# Side-chain edits in an antibody Fv designed against ribonuclease VapC

The target is ribonuclease VapC from Gammaproteobacteria.

Target sequence: MLDTNIVSYFFRKNETVLAKLNAISLENLCISSITAAELIYGAEKRKNAKLSEMVALFLASMEIYDWNYVVAQRYGKLRAELEKSGNVMGNLDLMIAAHALSQNCILVTNDNAFQMIQNLNIENWTLMK

Starting Fv, numbered sequentially along each chain: VH: EVQLQQSGAELVKPGASVKLSCTASGFTVVLFYIHWVKQRPEQGLEWIGRIYALEGDIKYDPKFQGKATITADTSSNSAYLQLSSLTSEDTAVYYCSRSLFRTPLRYWGQGTLVTVSA VL: DIQMTQSPSSLSASLGGKVTITCKASQDVSKYLAWYQHKPGKGPRLLIHYASTLEPGIPSRFSGSGSGRDYSFSISNLEPEDIATYYCLQTYSPPTFGGGTKLEIK

Predicted complex (target, then binder):
């Protein structure tokens, strides 16, 4: 499951993200509907026809999982657990983390904050190996 | 499971056109560079061009400008190579391959033999 | 447009021996250079990328080196399965292949 930052690195042709993506032989790529919403918002905000077309093509090419009630149940438990520990994470990031956990997906992100989430599998494609 | 499946062999007459297909499985063709490569036994491997459908970016080697037309179709998850005004010099095996930016052409189709004969 | 000059065009060597193939680019390709094996009736097989990085599943008797404009590829401990034509490819710009090296084992 790709987060929004990794998708942005892909659009900007970051060499390590591109190399990781090109080396994949067995993985199905997916995103949360939350990530889809952020990408659509970014395109609408800029009002650039080429960017909007590229985002639309990208989203049509991806498996997008709906953020649903089952994910909401996991999110609520996760948020309460983190707040009890005194940990703070942005609401959208936490929604994406809960979604990756619910789908048994590897979360691809460059944000170290996700490491605080127990049992979340994380890969950072902006790093060399 | 990343695979590129190419269309079958073609026998065509000089002056005609032919359209070759390359269908992707295990990935979405739009997100990658899809290249076409010509192979003649005596001439080795020649890069024809590539398409990056996400950005609408198509590039050709100058030798193939006007000869080759590369397209992609998201709904069939396929790329195509059209060769026009065929001559005996166009008799070759044609490969499709996947890369992204400066990464290598790592995954290849099985090749399509095109034979141009009167 | 980057020209790749591959040498030699053909090689004959003994089993268990070592061969070296070179490619010279007309300009700096910054190690965006790959080596391929091509056998009749099969598609090209990637052996080495980024000048020296061995692909998964490729035996360690294959090796590559170089930088800038000058690149080398070697096969040590030659086996009968190594009979093929070998190509370099630069991917720094629109890709261009070297002319190929046909390897025979005597």
């Amino acid at each position: 499951m790709l987060d929004t930052n990794i998708v942005s690195y892909f659009f900007r042709k970051n060499e390590t993200v591109l190399a990781k993506l090109n080396a994949i032989s067995l993985e199905n790529l997916c995103i949360s509907s939350i990530t889809a919403a952020e990408l659509i918002y970014g395109a609408e905000k800029r009002k650039n026809a080429k960017l909007s077309e590229m985002v639309a093509l990208f989203l049509a090419s991806m498996e997008i999982y709906d953020w649903n009630y089952v994910v909401a149940q996991r999110y609520g438990k996760l948020r309460a657990e983190l707040e009890k520990s005194g940990n703070v994470m942005g609401n959208l990031d936490l929604m994406i983390a809960a979604h990756a956990l619910s789908q048994n997906c590897i979360l691809v992100t460059n944000d170290n904050a996700f490491q605080m989430i127990q049992n979340l599998n994380i890969e950072n494609w902006t790093l060399m190996k | 499971e990343v695979q590129l499946q190419q269309s079958g062999a073609e026998l065509v007459k000089p002056g005609a056109s032919v359209k070759l297909s390359c269908t992707a499985s295990g990935f979405t063709v739009v997100l990658f560079y899809i290249h076409w490569v010509k192979q003649r036994p005596e001439q080795g491997l020649e890069w024809i061009g590539r398409i990056y459908a996400l950005e609408g970016d198509i590039k050709y080697d100058p030798k193939f400008q006007g000869k080759a037309t590369i397209t992609a179709d998201t709904s069939s998850n396929s790329a195509y190579l059209q060769l026009s005004s065929l001559t005996s010099e166009d008799t070759a095996v044609y490969y499709c391959s996947r890369s992204l930016f400066r990464t290598p052409l790592r995954y290849w189709g099985q090749g399509t033999l095109v034979t141009v004969s009167a | 447009d980057i020209q790749m000059t591959q040498s030699p065009s053909s090689l004959s060597a003994s089993l268990g021996g070592k061969v070296t193939i070179t490619c010279k680019a007309s300009q700096d390709v910054s190690k965006y250079l790959a080596w391929y094996q091509h056998k009749p009736g099969k598609g090209p097989r990637l052996l080495i990328h980024y000048a020296s990085t061995l692909e998964p599943g490729i035996p360690s008797r294959f090796s590559g080196s170089g930088s800038g404009r000058d690149y080398s590829f070697s096969i040590s401990n030659l086996e009968p399965e190594d009979i093929a034509t070998y190509y370099c490819l630069q991917t720094y710009s629109p890709p261009t292949f070297g002319g190929g090296t046909k390897l025979e084992i005597k």

All structures described here, and all gains, losses and neutral effects, are computational estimates rather than measurements.

## 1. Heavy T28S and P104I

With heavy T28S and P104I, the predicted interaction is severely undermined. In the starting design, which serves as the template, heavy T28 in CDR-H1 rests against target S61, and heavy P104 in CDR-H3 grazes target N22. The variant cannot be placed reliably on the target. Losing proline may loosen CDR-H3, but the edits are not tested separately, and the pair is dropped.

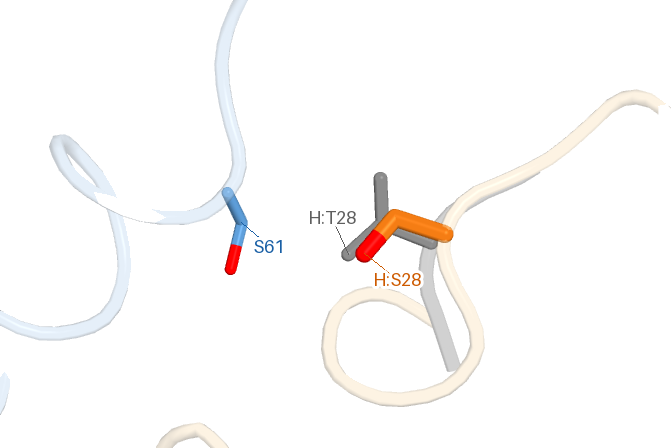
Heavy T28S near target S61, overlaid on the template's pose, with the old side chain gray, the new one orange and the target blue. The close-ups each come from a single predicted structure, whose polar contacts are dashed; the text follows the consensus of the predictions, so the two can differ.

## 2. Heavy G26A and V30F

The heavy G26A and V30F variant underperforms the template in predicted binding. Both positions lie in CDR-H1, where G26 skims target E27 and V30 lies against target L57. No dependable binding mode emerges afterwards. Alanine may restrict the backbone, or phenylalanine may crowd the target helix. The template stands.

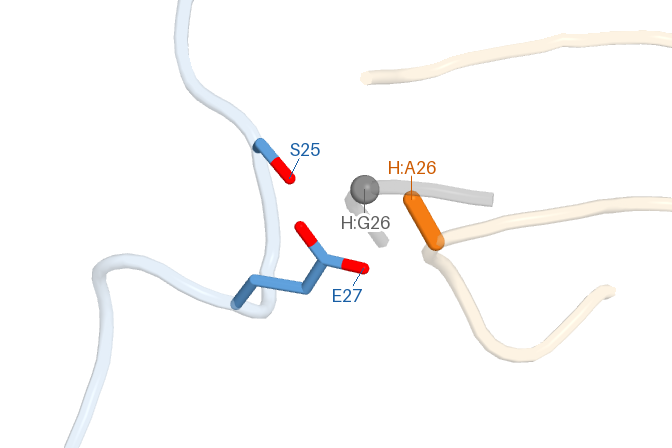
Heavy G26A with target S25 and E27.

## 3. Heavy T28S and Y107W

The heavy T28S and Y107W variant is predicted to be a better binder than the template. Heavy Y107, at the end of CDR-H3, hydrogen-bonds to the backbone of target A23. Tryptophan bonds to the backbone of target N22 instead and lies against the target loop residues I24 and S25. Heavy S28 preserves the contact with target S61, while heavy L31 loses target F10 and heavy L100 loses target N22.

The broad indole ring plausibly supplies the gain, although it is not tested alone. Both edits enter the template.

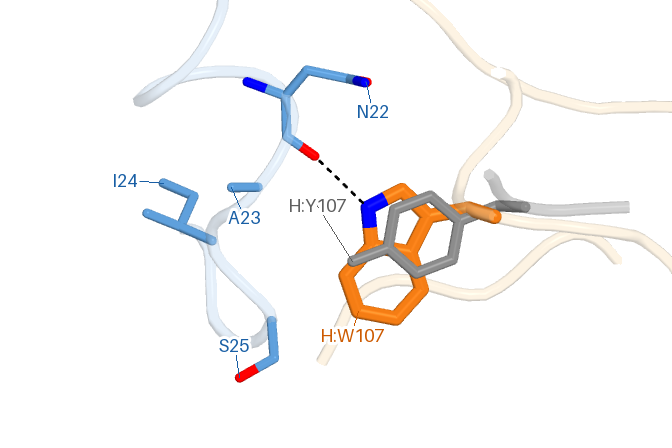
Heavy Y107W with target N22, A23, I24 and S25.

## 4. Heavy L54P

Heavy L54P greatly hurts predicted binding. This CDR-H2 leucine sits against a hydrophobic patch formed by target F10, M54, L57 and F58, and with proline no convincing complex is found. Proline probably cannot cover the same surface and may also distort the loop. Leucine is retained.

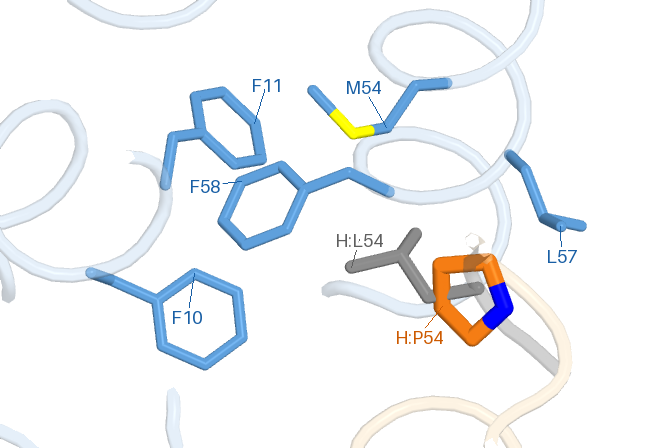
Heavy L54P overlaid on the template's pose, with target F10, F11, M54, L57 and F58.

## 5. Heavy Y52F and E55R

Heavy Y52F with E55R counts as a major loss for predicted binding. In the template's CDR-H2, Y52 only brushes target F10, whereas E55 forms a salt bridge with target K13. The variant's placement is uncertain. Arginine would put a positive charge beside that lysine, a likely penalty, though the missing tyrosine hydroxyl could also matter. Neither edit is kept.

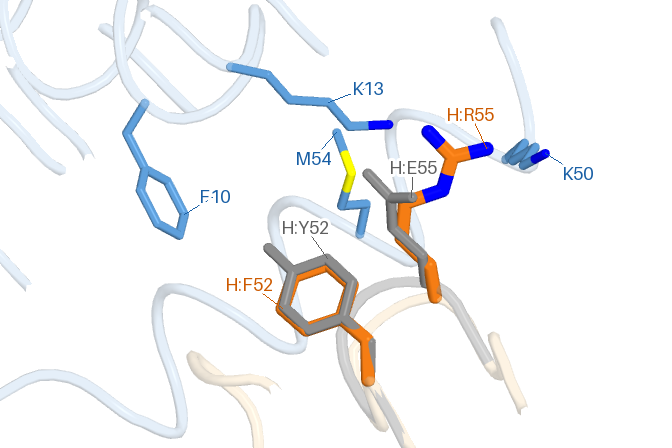
Heavy E55R and Y52F overlaid on the template's pose, with target F10, K13, K50 and M54.

## 6. Heavy L31V and R98S

Heavy L31V and R98S together sharply weaken the modelled interaction. Heavy L31 in CDR-H1 nestles against target F58 and S61, and heavy R98, at the base of CDR-H3, hydrogen-bonds to the backbone and side chain of target N22. The variant has no well-defined position on the target. Both replacements are shorter and may fail to reach these partners. The template is unchanged.

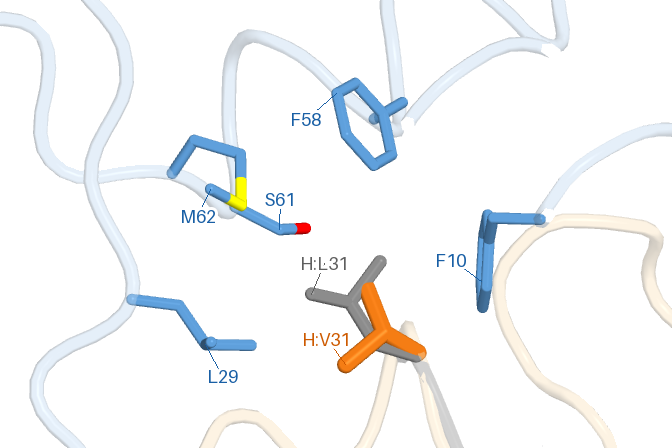
Heavy L31V overlaid on the template's pose, with target F10, L29, F58, S61 and M62.

## 7. Heavy Y33E

In computed binding, the heavy Y33E variant far outperforms the template. Neither tyrosine nor glutamate at this CDR-H1 position makes a persistent contact with the target, so the contacts do not explain the result. An indirect effect on loop shape or charge is possible. The edit is carried forward.

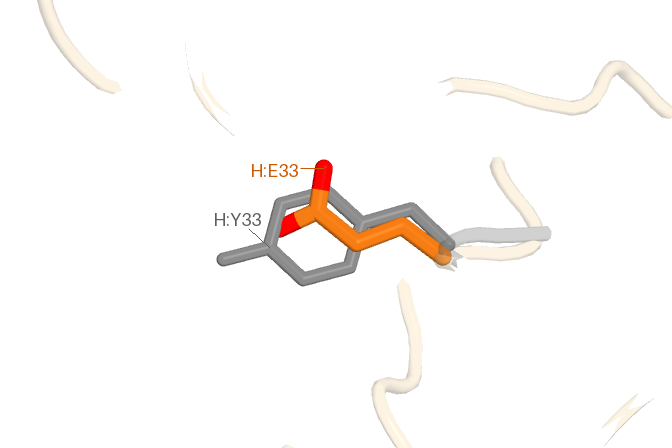
Heavy Y33E, with no target residue near enough to be drawn.

## 8. Heavy A53L and F101Y

The variant carrying heavy A53L and F101Y is expected to bind the target better than the template does. Heavy position 53 in CDR-H2 makes only glancing contact with target L57, before and after. Heavy F101 in CDR-H3 lies against target K13 and L18, whereas tyrosine keeps only K13. Elsewhere, heavy L100 regains target N22, heavy R98 loses its bond to that residue's side chain, and heavy T103 leaves target A19.

A more polar ring may suit the neighbourhood of a lysine, but these mixed shifts single out neither edit. Both join the template.

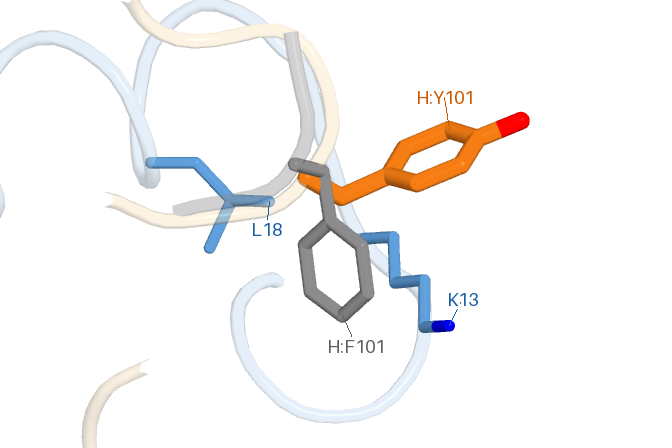
Heavy F101Y with target K13 and L18.

## 9. Heavy S28T and R106K

The combination of heavy S28T and R106K is neutral for predicted binding. In the current template, heavy S28 hydrogen-bonds to target S61, while threonine simply rests against it. In CDR-H3, lysine keeps the arginine's contact with target A23 and adds a hydrogen bond to its backbone. Heavy L31 also regains target F10, and heavy R98 forms a salt bridge with target E27. These additions bring no evident net benefit, and the template stays.

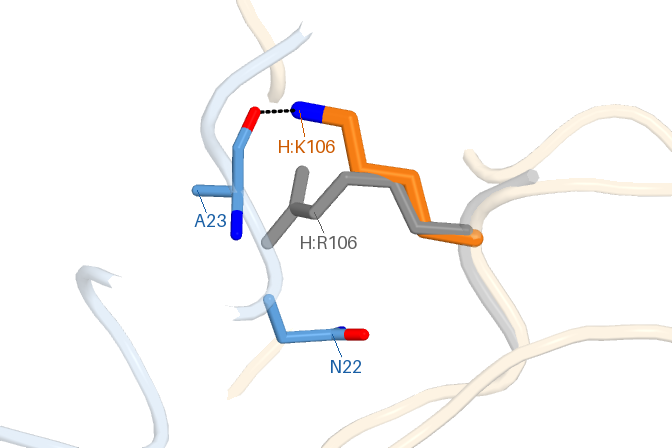
Heavy R106K with target N22 and A23.

## 10. Heavy V30Q and Y52I

Heavy V30Q with Y52I amounts to a large setback for modelled binding. Glutamine retains the valine's contact with target S61 and adds a hydrogen bond to the backbone of target L57. Isoleucine gives up the tyrosine's faint contact with target F10, and heavy S28 loses its bond to target S61.

Burying a polar amide may cost more than its bond returns, or the aromatic ring may support CDR-H2. Both edits are discarded.

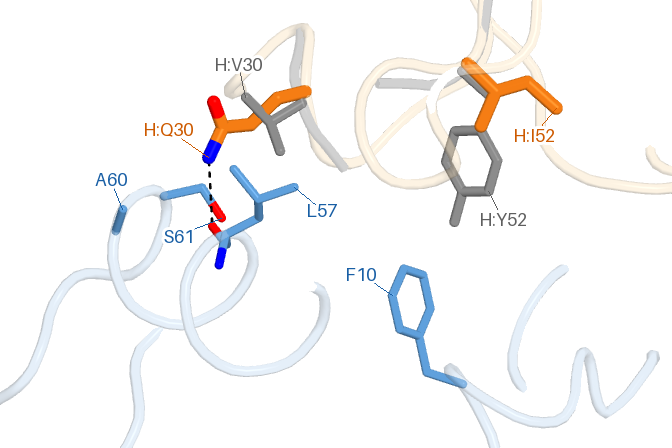
Heavy V30Q and Y52I with target F10, L57, A60 and S61.

## 11. Heavy S28R

Heavy S28R leaves the predicted interaction essentially undisturbed. Arginine leans on target S61 in place of the serine's hydrogen bond, and heavy V30 picks up target L57. That bond therefore appears dispensable, and the site seems to have room for a long side chain. The template keeps serine.

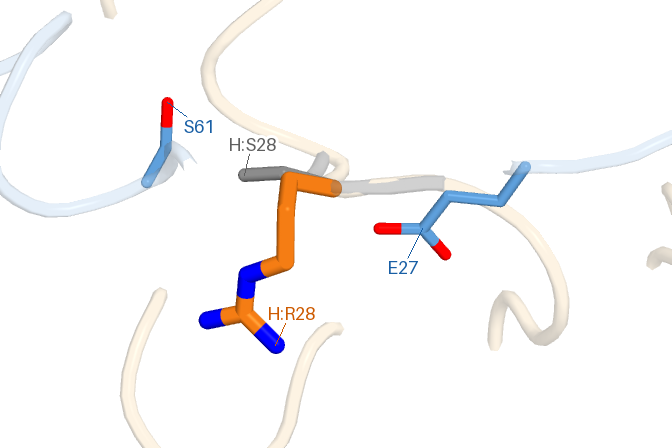
Heavy S28R with target E27 and S61.

## 12. Heavy R98T and R106K

Predicted binding of the heavy R98T and R106K variant falls far below that of the template. Heavy R98 bonds to the backbone of target N22, whereas threonine makes no lasting contact. Heavy K106 trades packing against target A23 for a bond to its backbone. Heavy W107 loses its hold on target N22 and S25. New contacts, from heavy F27 and F32 to target L26 and from heavy V30 to target L57, do not compensate.

Since R106K is tolerated in variant 9, R98T is the likelier cause. Neither is adopted.

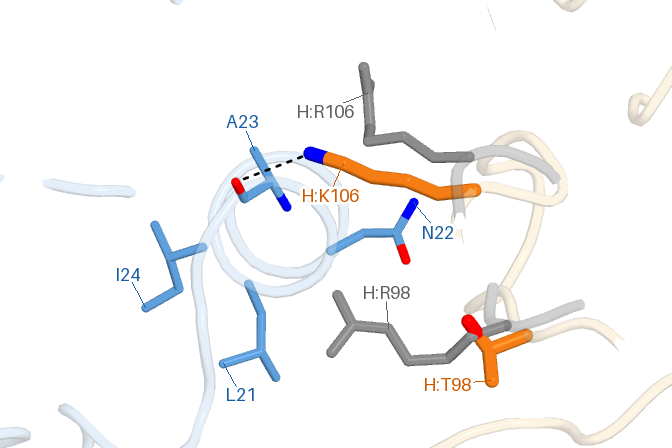
Heavy R106K and R98T with target L21, N22, A23 and I24.

## 13. Heavy R98S and P104E

The heavy R98S and P104E variant is modelled as a far worse binder than the template. Serine loses the arginine's bond to the backbone of target N22. Heavy P104 bonds to that residue through its own backbone, and glutamate does so through its side chain. Heavy V2, S28 and L54 lose contacts with target S25, S61 and L57, respectively, although heavy V30, L31 and F32 gain others.

Every variant lacking heavy R98 fares much worse, suggesting an anchoring role, though each carries a second edit. The template is retained.

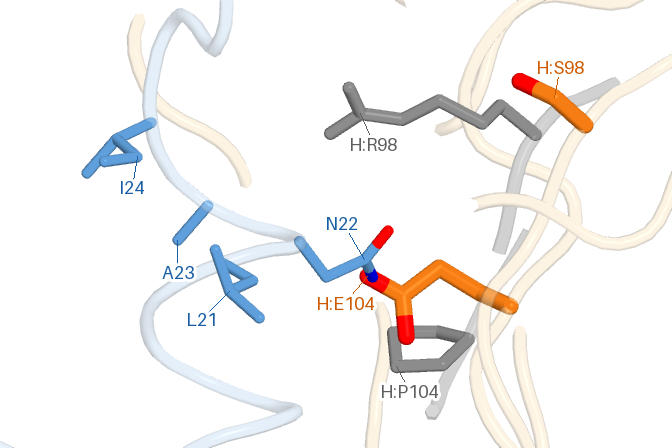
Heavy R98S and P104E with target L21, N22, A23 and I24.

## 14. Heavy Y101W

Heavy Y101W makes little difference to predicted binding. Tryptophan lies against target K13 as tyrosine does, so the larger ring apparently finds nothing further to engage. Tyrosine remains.

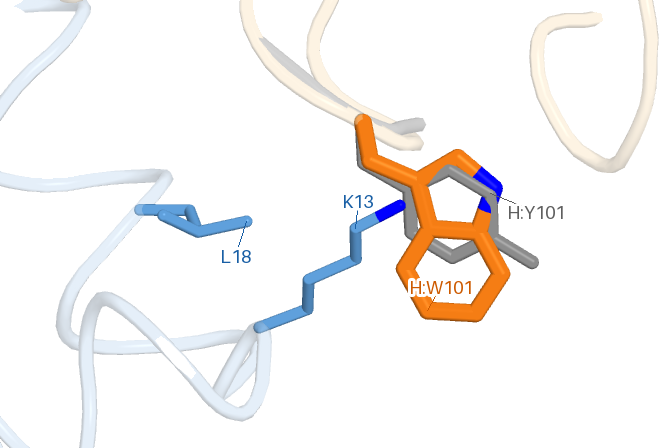
Heavy Y101W with target K13 and L18.

## The resulting design and the target's preferences

The best design overall is variant 8, which carries heavy T28S, Y33E, A53L, F101Y and Y107W. Its interface is modelled with confidence, and it is predicted to bind far better than the starting Fv.

Final sequence: VH: EVQLQQSGAELVKPGASVKLSCTASGFSVVLFEIHWVKQRPEQGLEWIGRIYLLEGDIKYDPKFQGKATITADTSSNSAYLQLSSLTSEDTAVYYCSRSLYRTPLRWWGQGTLVTVSA VL: DIQMTQSPSSLSASLGGKVTITCKASQDVSKYLAWYQHKPGKGPRLLIHYASTLEPGIPSRFSGSGSGRDYSFSISNLEPEDIATYYCLQTYSPPTFGGGTKLEIK

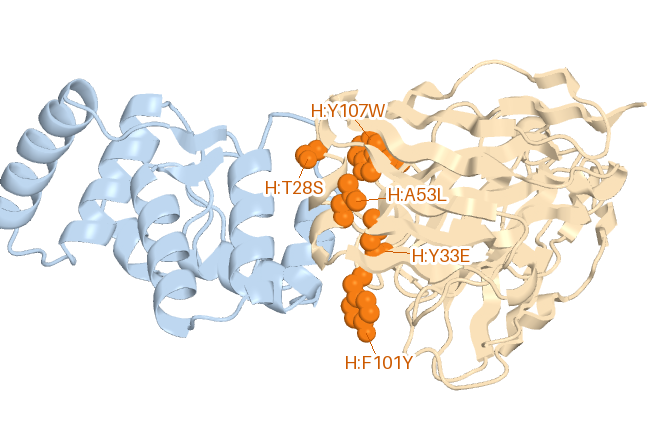
The final complex, with the target pale blue, the binder pale orange and side chains that differ from the start as orange spheres.

The predictions favor hydrophobic side chains against the target's helices: heavy L31 and L54 on the patch around target F58, and heavy F32 and L100 around target L21. They also favor hydrogen bonding to target N22, notably from heavy R98, T103 and W107, with the tryptophan and heavy V2 covering target S25. Among the charged target residues, K13 pairs with acidic heavy E55 and with tyrosine or tryptophan at heavy 101, while E15 accepts a hydrogen bond from light Y32. Glutamate is strongly preferred to tyrosine at heavy 33 despite having no steady partner, and heavy 28 accepts serine, threonine or arginine.

The predictions argue against proline at heavy 54. On the less direct evidence of paired edits, they also disfavor shortening heavy R98, reversing the charge of heavy E55, enlarging heavy V30, and replacing heavy Y52 or P104.